Reshaping a minibinder for a bacterial DUF3303 protein

The starting design is a 94-residue minibinder that lays its first helix across a largely hydrophobic face of the target, a bacterial DUF3303 domain-containing protein. Beside that helix, the binder's first strand pairs with a target strand. All structures and binding effects described here are computed, not measured.

Target sequence: MRMMMKMQLDTAAGSRAIADGSLPKLMQDTMGRLQPEAAYFGPDDGVRTAFIVFDLKDPSQLPSISEPLFSSVNAKITLFPVMNQEDLQKGLQELASS

Starting design: SSRRSQVFTLIFLLFLLAVDDDDGSSSDLYFEVTPEDPDTVDVRIADDDGEETESSLPPDDVDEVAAKILEMAKALGFDVENLEEAFEAFAESQ

Modelled complex:
């Protein structure tokens, strides 16, 4: 299932992870788990925000994705399904034949 | 970790580290990492003034990918001193 993860990192926790050298490995492990299709980074409501598009193969993957981010950088995470153009065209075709 | 995941990691590190620029730019950075083919991604970096740089990053050596991303950040006027250390550490861990 194609998902969007909206992620906002706590500034103080992020700065500490930079200072102790743990941030690169945390990000590498997260990107390895997600295998993103696409990502968008920028301010949202004045907060540095990442929007990461990935395939959630099974809900049981969520603790492995989320817990390292919660515990290490006190991340705020929101997850919701999204469509690319193909997904939308398929959905509209199925709607038209129902 | 795939080479595509390395690009996402480096861009995420750039996003987190480049924000401590106190002088020369009051601009926020915007990053887009989108698919181009199975192992290649398109990376676009823009500031809030509309200045931007864009490159296609193929499955190259991680040192070459890191150098390209740093070059893109420098082209937008960012001080990359802290980024160079983080990128070198990441590349060595690969």
């Amino acid at each position: 299932m194609r998902m969007m993860m909206k992620m906002q990192l706590d500034t103080a926790a992020g700065s500490r992870a930079i200072a102790d050298g743990s941030l690169p490995k945390l990000m590498q492990d997260t990107m390895g788990r997600l295998q993103p299709e696409a990502a968008y980074f920028g301010p949202d409501d004045g907060v540095r925000t990442a929007f990461i598009v990935f395939d959630l193969k099974d809900p049981s993957q969520l603790p492995s994705i989320s817990e390292p981010l919660f515990s290490s950088v006190n991340a705020k995470i929101t997850l919701f399904p999204v469509m690319n153009q193909e997904d939308l065209q398929k959905g509209l075709q199925e709607l038209a034949s129902s | 970790s795939s080479r595509r995941s390395q690009v996402f990691t480096l861009i995420f590190l750039l996003f987190l580290l480049a924000v401590d620029d106190d002088d020369g730019s009051s601009s926020d950075l915007y990053f887009e990492v989108t698919p181009e083919d199975p192992d290649t991604v398109d990376v676009r970096i823009a500031d809030d003034d509309g200045e931007e740089t864009e490159s296609s990053l193929p499955p190259d050596d991680v040192d070459e990918v890191a150098a390209k991303i740093l070059e893109m950040a420098k082209a937008l006027g960012f001080d990359v001193e802290n980024l160079e250390e983080a990128f070198e550490a990441f590349a060595e861990s690969q």

The binder's Phe8, Phe12, Phe15 and Leu16 cover a patch that includes the target's Leu23, Met27, Met31 and Phe41. Along the strand, binder Phe31 and Val33 form backbone hydrogen bonds with target Phe41 and Ala39. Every mutation is in the binder, and each variant is compared with the best so far, the working design.

What does V19I/F31N do to the starting design?

Prediction: The complex is strongly destabilized, and the model finds no reliable way to dock the variant. Val19, in a loop, only grazed the target's Arg48, while Phe31 rested against the target's Phe41. A polar asparagine may sit poorly beside that ring, though the bulkier isoleucine could also be responsible.

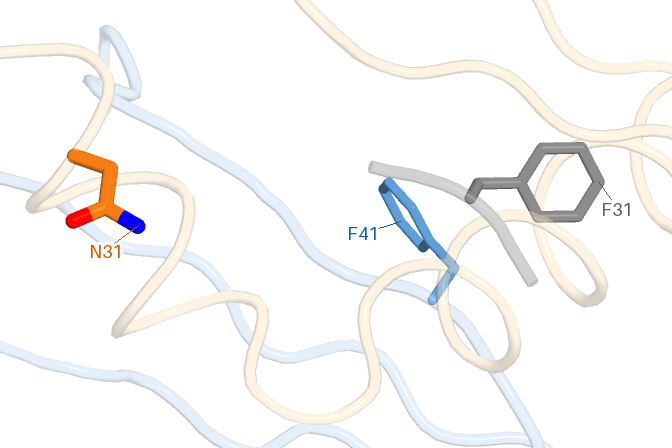
F31N, laid onto the earlier design's pose beside target Phe41, with the old side chain gray, the new one orange and the target blue. In every panel, a dashed line is a polar contact in that particular model; only those that persist from model to model count as bonds in the text.

How do the larger aromatics of F8Y/Y30W fare?

Prediction: This variant is expected to be a weaker binder. Tyr8 keeps the target's Met31, Pro36 and Ala39 but loses Ala38, while Trp30 adds target Gly42 to its contact with Pro43. Binder Phe12 also loses target Met31, and Ser5 its hydrogen bond to target Gln35, suggesting that the helix has shifted.

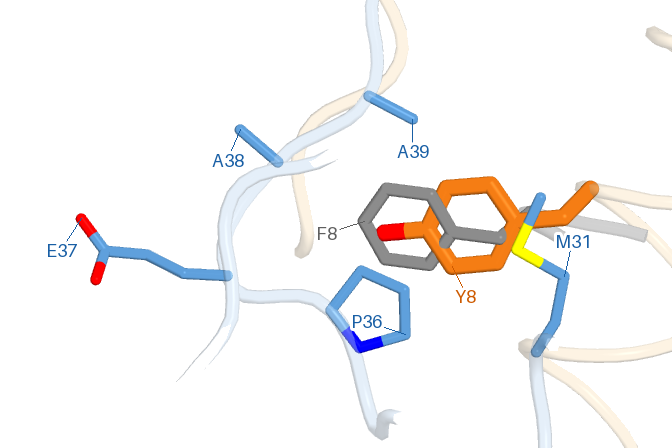
F8Y with target Met31, Pro36, Glu37, Ala38 and Ala39.

What if F31G removes a strand side chain altogether?

Prediction: The modelled interface improves, and this becomes the working design. Gly31 gives up the packing against target Phe41 but retains the backbone hydrogen bond. Binder Phe12 now reaches target Ile52, and Ser93 hydrogen-bonds to target Gln28. Perhaps the large ring kept the partners from settling together.

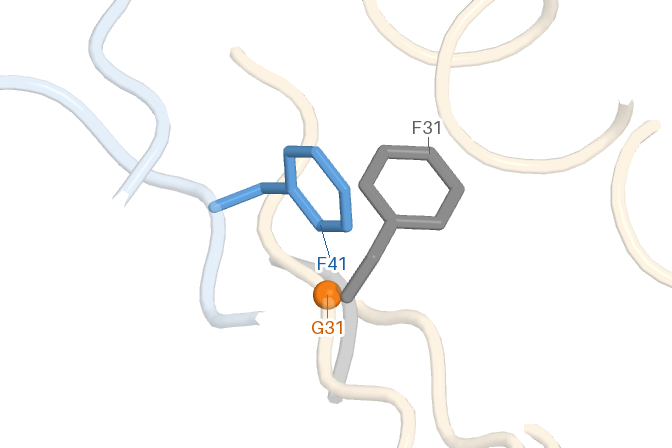
F31G beside target Phe41.

What about R4Q/I11G, both in the first helix?

Prediction: The variant is far less likely to bind, by the model, which cannot place it with confidence. Arg4 had been hydrogen-bonding to the backbone of target Glu37, and Ile11 lay against target Phe41. Glycine removes that hydrophobic cover and tends to loosen helices, a plausible cause, although neither mutation is tested alone.

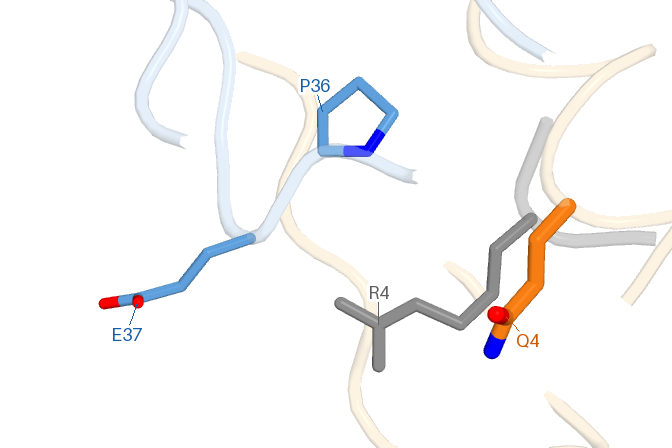
R4Q near target Pro36 and Glu37.

How does F15Y/P35V change the picture?

Prediction: It comes out ahead, and both mutations are carried forward. Tyr15 keeps the ring against target Phe41 and Arg48, while its hydroxyl allows hydrogen bonds to the backbone of target Gly42 and Thr49. Pro35 had only brushed the target. Val35, which has the amide hydrogen that proline lacks, pairs with the backbone of target Glu37 and extends the shared sheet. Either gain, or both, may outweigh the loss of binder Arg4's bond to that same residue.

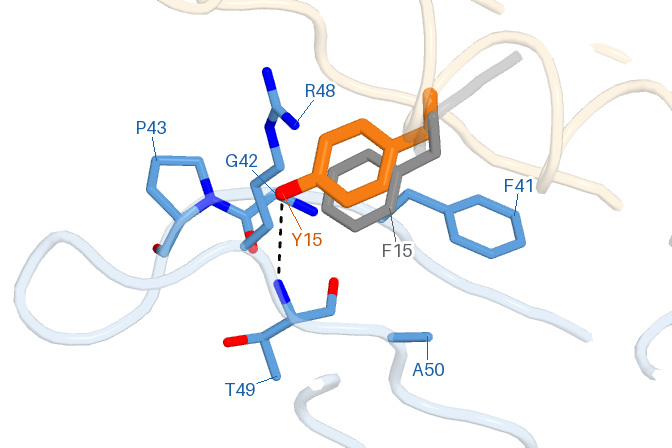
F15Y with target Phe41, Gly42, Pro43, Arg48, Thr49 and Ala50.

What happens when E32D/Q94N shortens two polar side chains?

Prediction: The modelled interface deteriorates. Asp32 still lies against target Tyr40, and Asn94, at the binder's C-terminus, still hydrogen-bonds to target Gln28. Binder Ser5 loses its bond to target Gln35, but the contacts at the mutated sites do not explain the decline.

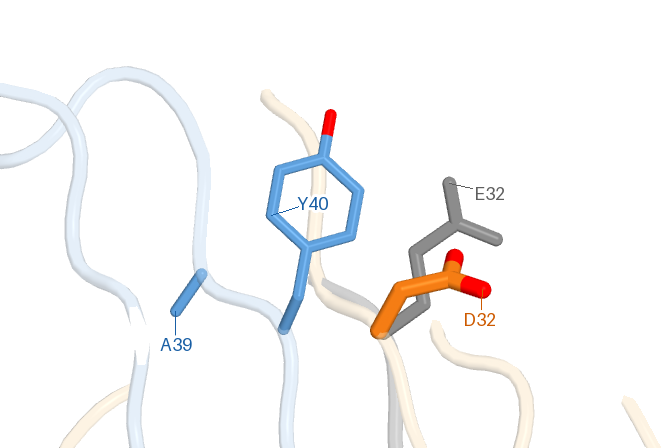
E32D beside target Ala39 and Tyr40.

Where does S5A/Y15W land?

Prediction: It falls behind the working design. Ala5 still touches target Met31 but cannot hydrogen-bond to Gln35. Trp15 stays against target Phe41 and Arg48, yet loses the backbone bonds to Gly42 and Thr49. Each mutation removes a hydroxyl that had a partner, so both may contribute.

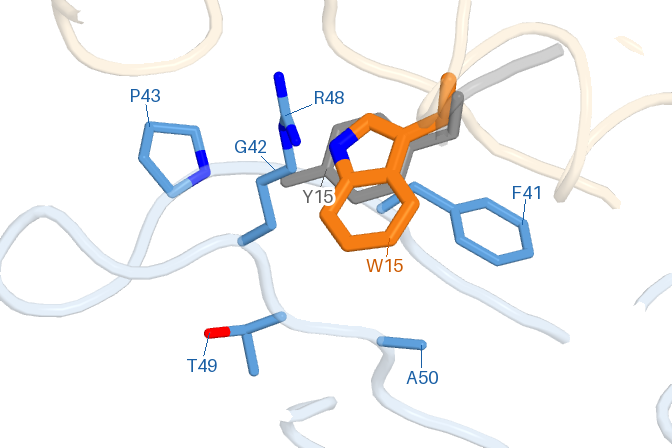
Y15W with target Phe41, Gly42, Pro43, Arg48, Thr49 and Ala50.

What comes of V33Y/F90S?

Prediction: A much weaker binder is expected, with no dependable docked structure. Val33 sat in the paired strand, bonded to the backbone of target Ala39, and Phe90, in the third helix, leaned on target Gln28. A tyrosine may be too large for that stretch of strand, though the effect of the serine cannot be separated out.

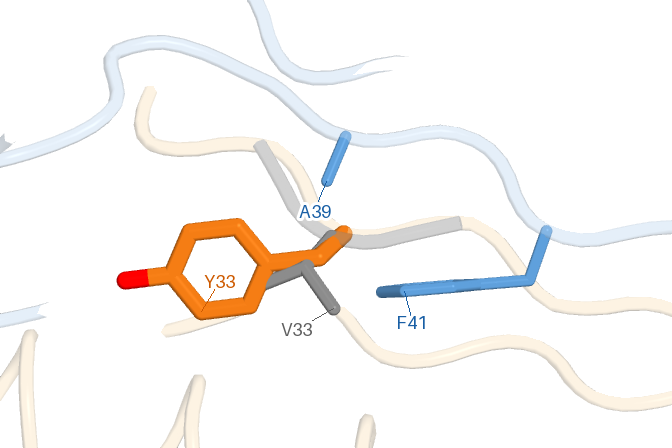
V33Y near target Ala39 and Phe41.

And E32Q/F90P?

Prediction: The modelled interface is about as good as before, so the working design stays. Gln32 rests on target Tyr40 as glutamate did, suggesting that the charge is dispensable. Pro90 touches target Pro24 instead of Gln28, and binder Gln94 loses its bond to Gln28. This end of the binder appears to tolerate some rearrangement.

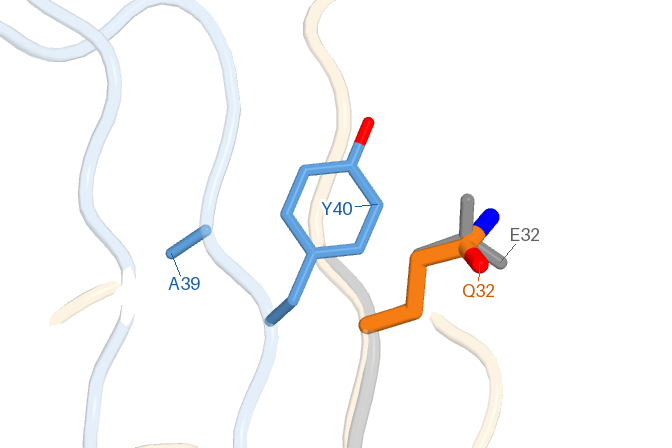
E32Q beside target Ala39 and Tyr40.

What does L29Q do on its own?

Prediction: It greatly destabilizes the complex. Leucine and glutamine alike only skim the target near Phe41 and Gly42, but binder Tyr15 loses its hydrogen bond to target Thr49. The effect may be indirect: leucine could support the binder's own packing between strand and helix in a way that a polar side chain cannot.

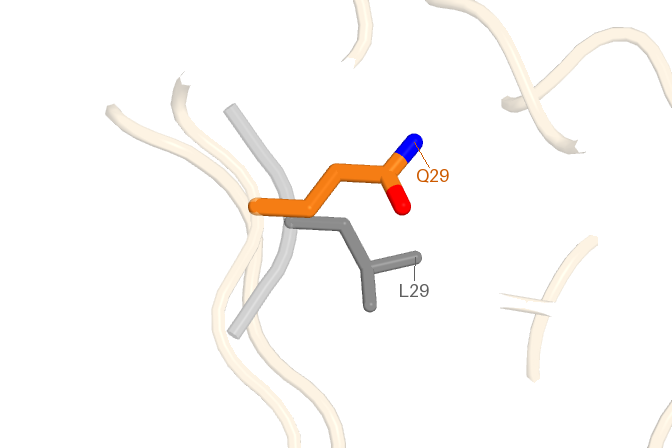
L29Q, with no target residue close enough to be drawn.

How does the N-terminal pair S1K/S5G turn out?

Prediction: Binding is less likely, by the model. Position 1 makes only glancing contact, with target Gln35 as serine and Gln28 as lysine. Gly5 loses the hydrogen bond to target Gln35 and most of the contact with Met31. That loss, together with glycine's poor fit in helices, is the likelier explanation.

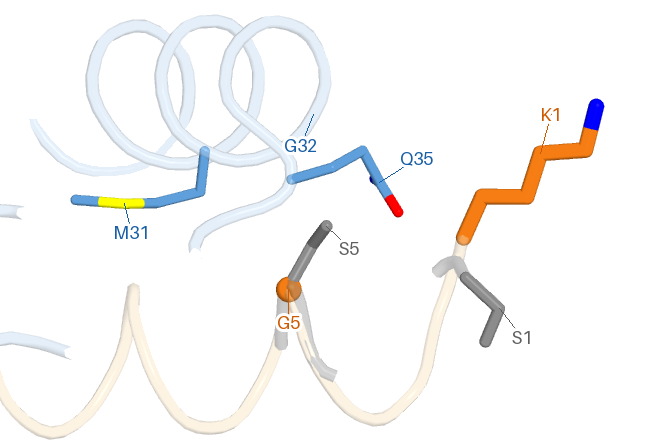
S5G and S1K with target Met31, Gly32 and Gln35.

What if tyrosine returns to position 8, in F8Y/L17V?

Prediction: The variant comes out far behind. Tyr8 keeps the phenylalanine's contacts and even adds hydrogen bonds to the backbone of target Pro36 and Ala38, while Val17 touches target Ile18 as leucine did. As in the earlier F8Y variant, binder Thr9 moves from target Met27 toward Pro24, and Ser5 lets go of target Gln35. The hydroxyl may displace the helix, and valine is also a poorer helix former than leucine.

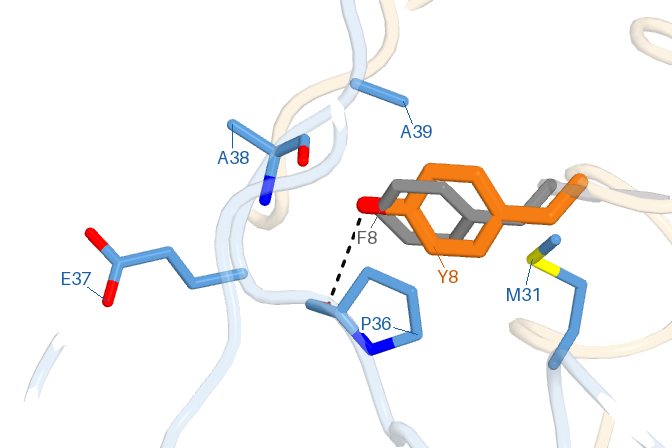
F8Y among target Met31, Pro36, Glu37, Ala38 and Ala39.

What does G31I/V33A do along the paired strand?

Prediction: It stabilizes the complex and becomes the new working design. Ile31 keeps the backbone bond to target Phe41 and restores side-chain packing against it, while Ala33 keeps the bond to target Ala39. Isoleucine suits strands and may fill the space without the crowding of phenylalanine. The smaller alanine could help make room, so the credit goes to the pair.

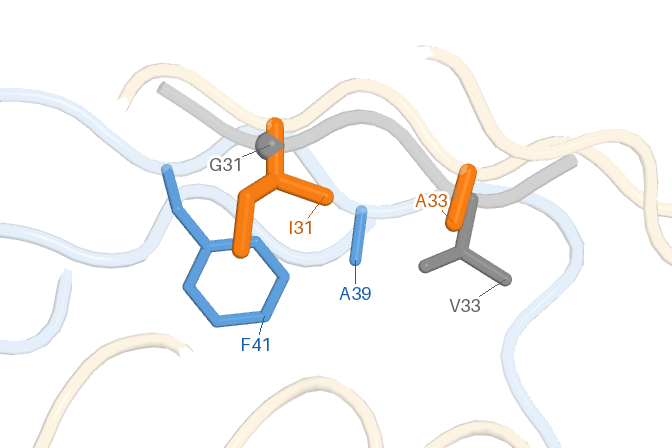
G31I and V33A beside target Ala39 and Phe41.

Does F90Y make a difference?

Prediction: The outcome is essentially unchanged, and Phe90 is retained. Tyrosine leans on target Gln28 just as phenylalanine does, and its hydroxyl finds no new partner on the target.

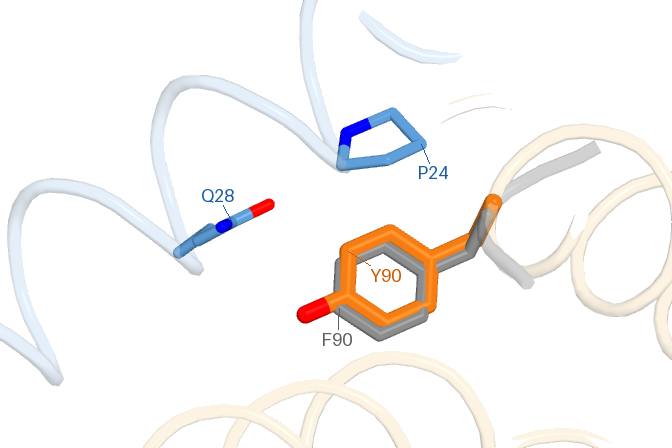
F90Y near target Pro24 and Gln28.

What is the effect of S1F/Y15E?

Prediction: The modelled interface deteriorates sharply. Phe1 trades a backbone bond to target Gln35 for packing on Gln28 and Asp29. Glu15 still touches target Phe41 and makes a backbone hydrogen bond to Arg48, but tyrosine's bonds to target Gly42 and Thr49 are gone. Binder Phe12 and Leu13 also lose target Met31 and Leu23, respectively. A charge probably substitutes poorly for the ring here, though Phe1 may share the blame.

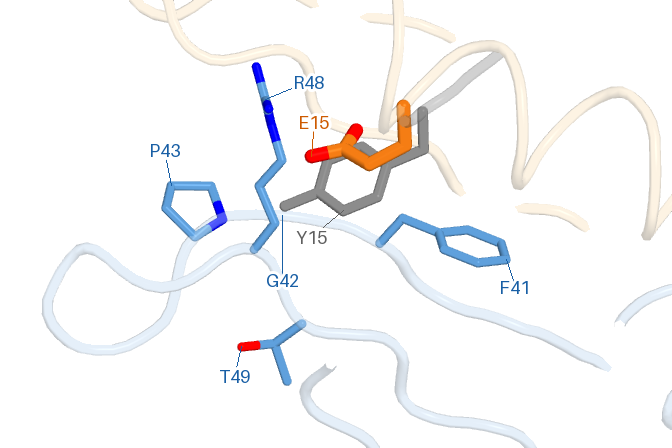
Y15E with target Phe41, Gly42, Pro43, Arg48 and Thr49.

What about a glutamate in the strand, Y30E?

Prediction: The variant comes out roughly level and is not carried forward. Tyr30 lay against target Pro43, whereas Glu30 scarcely reaches it. Binder Ser5 also loses its bond to target Gln35, so neither contact seems essential in this design.

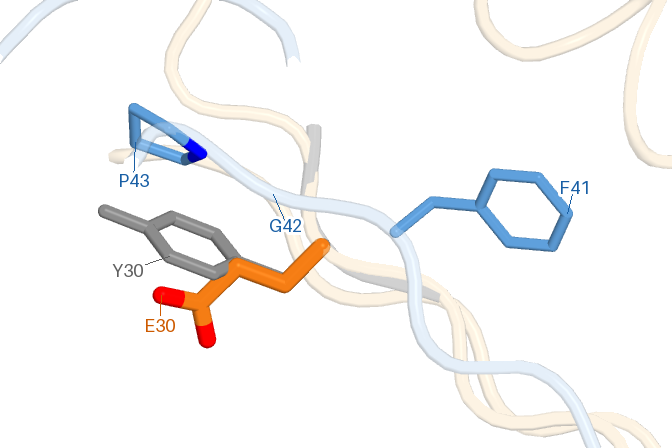
Y30E near target Phe41, Gly42 and Pro43.

The best design overall is F15Y/F31I/V33A/P35V relative to the start. It is predicted to be a far better binder, with a confidently modelled interface.

Final design: SSRRSQVFTLIFLLYLLAVDDDDGSSSDLYIEATVEDPDTVDVRIADDDGEETESSLPPDDVDEVAAKILEMAKALGFDVENLEEAFEAFAESQ

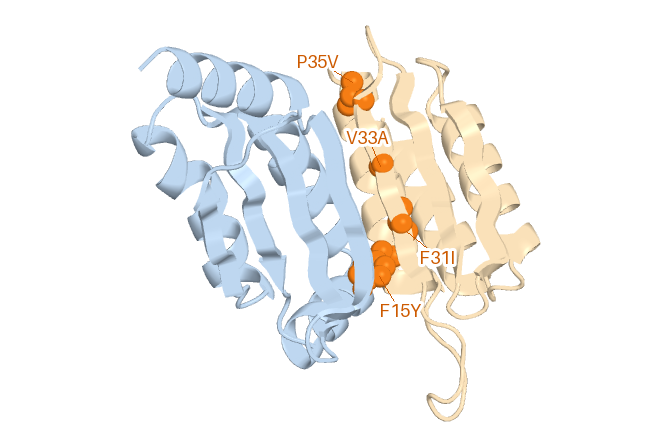
The final complex, with the target pale blue, the binder pale orange and the side chains that differ from the start as orange spheres.

The predictions favor a binder with a hydrophobic helix face: Phe8, Ile11, Phe12, Leu13, Leu16 and Leu17 cover the target's Ile18, Leu23, Met27, Met31 and Phe41. At binder position 15 they favor tyrosine, whose ring packs while its hydroxyl can reach the target backbone. They also favor a strand pairing with target Phe41, Ala39 and Glu37, using a compact hydrophobic residue at binder position 31, a small one at 33 and a backbone hydrogen donor at 35. Leu29 is worth keeping despite its slight contact, as is Ser5, while positions 30 and 90 allow more freedom.

The modelled results argue against a polar residue at 29 and, less certainly because the mutations came in pairs, against glycine in the first helix, tyrosine at 8 or 33, asparagine at 31, and tryptophan or glutamate at 15.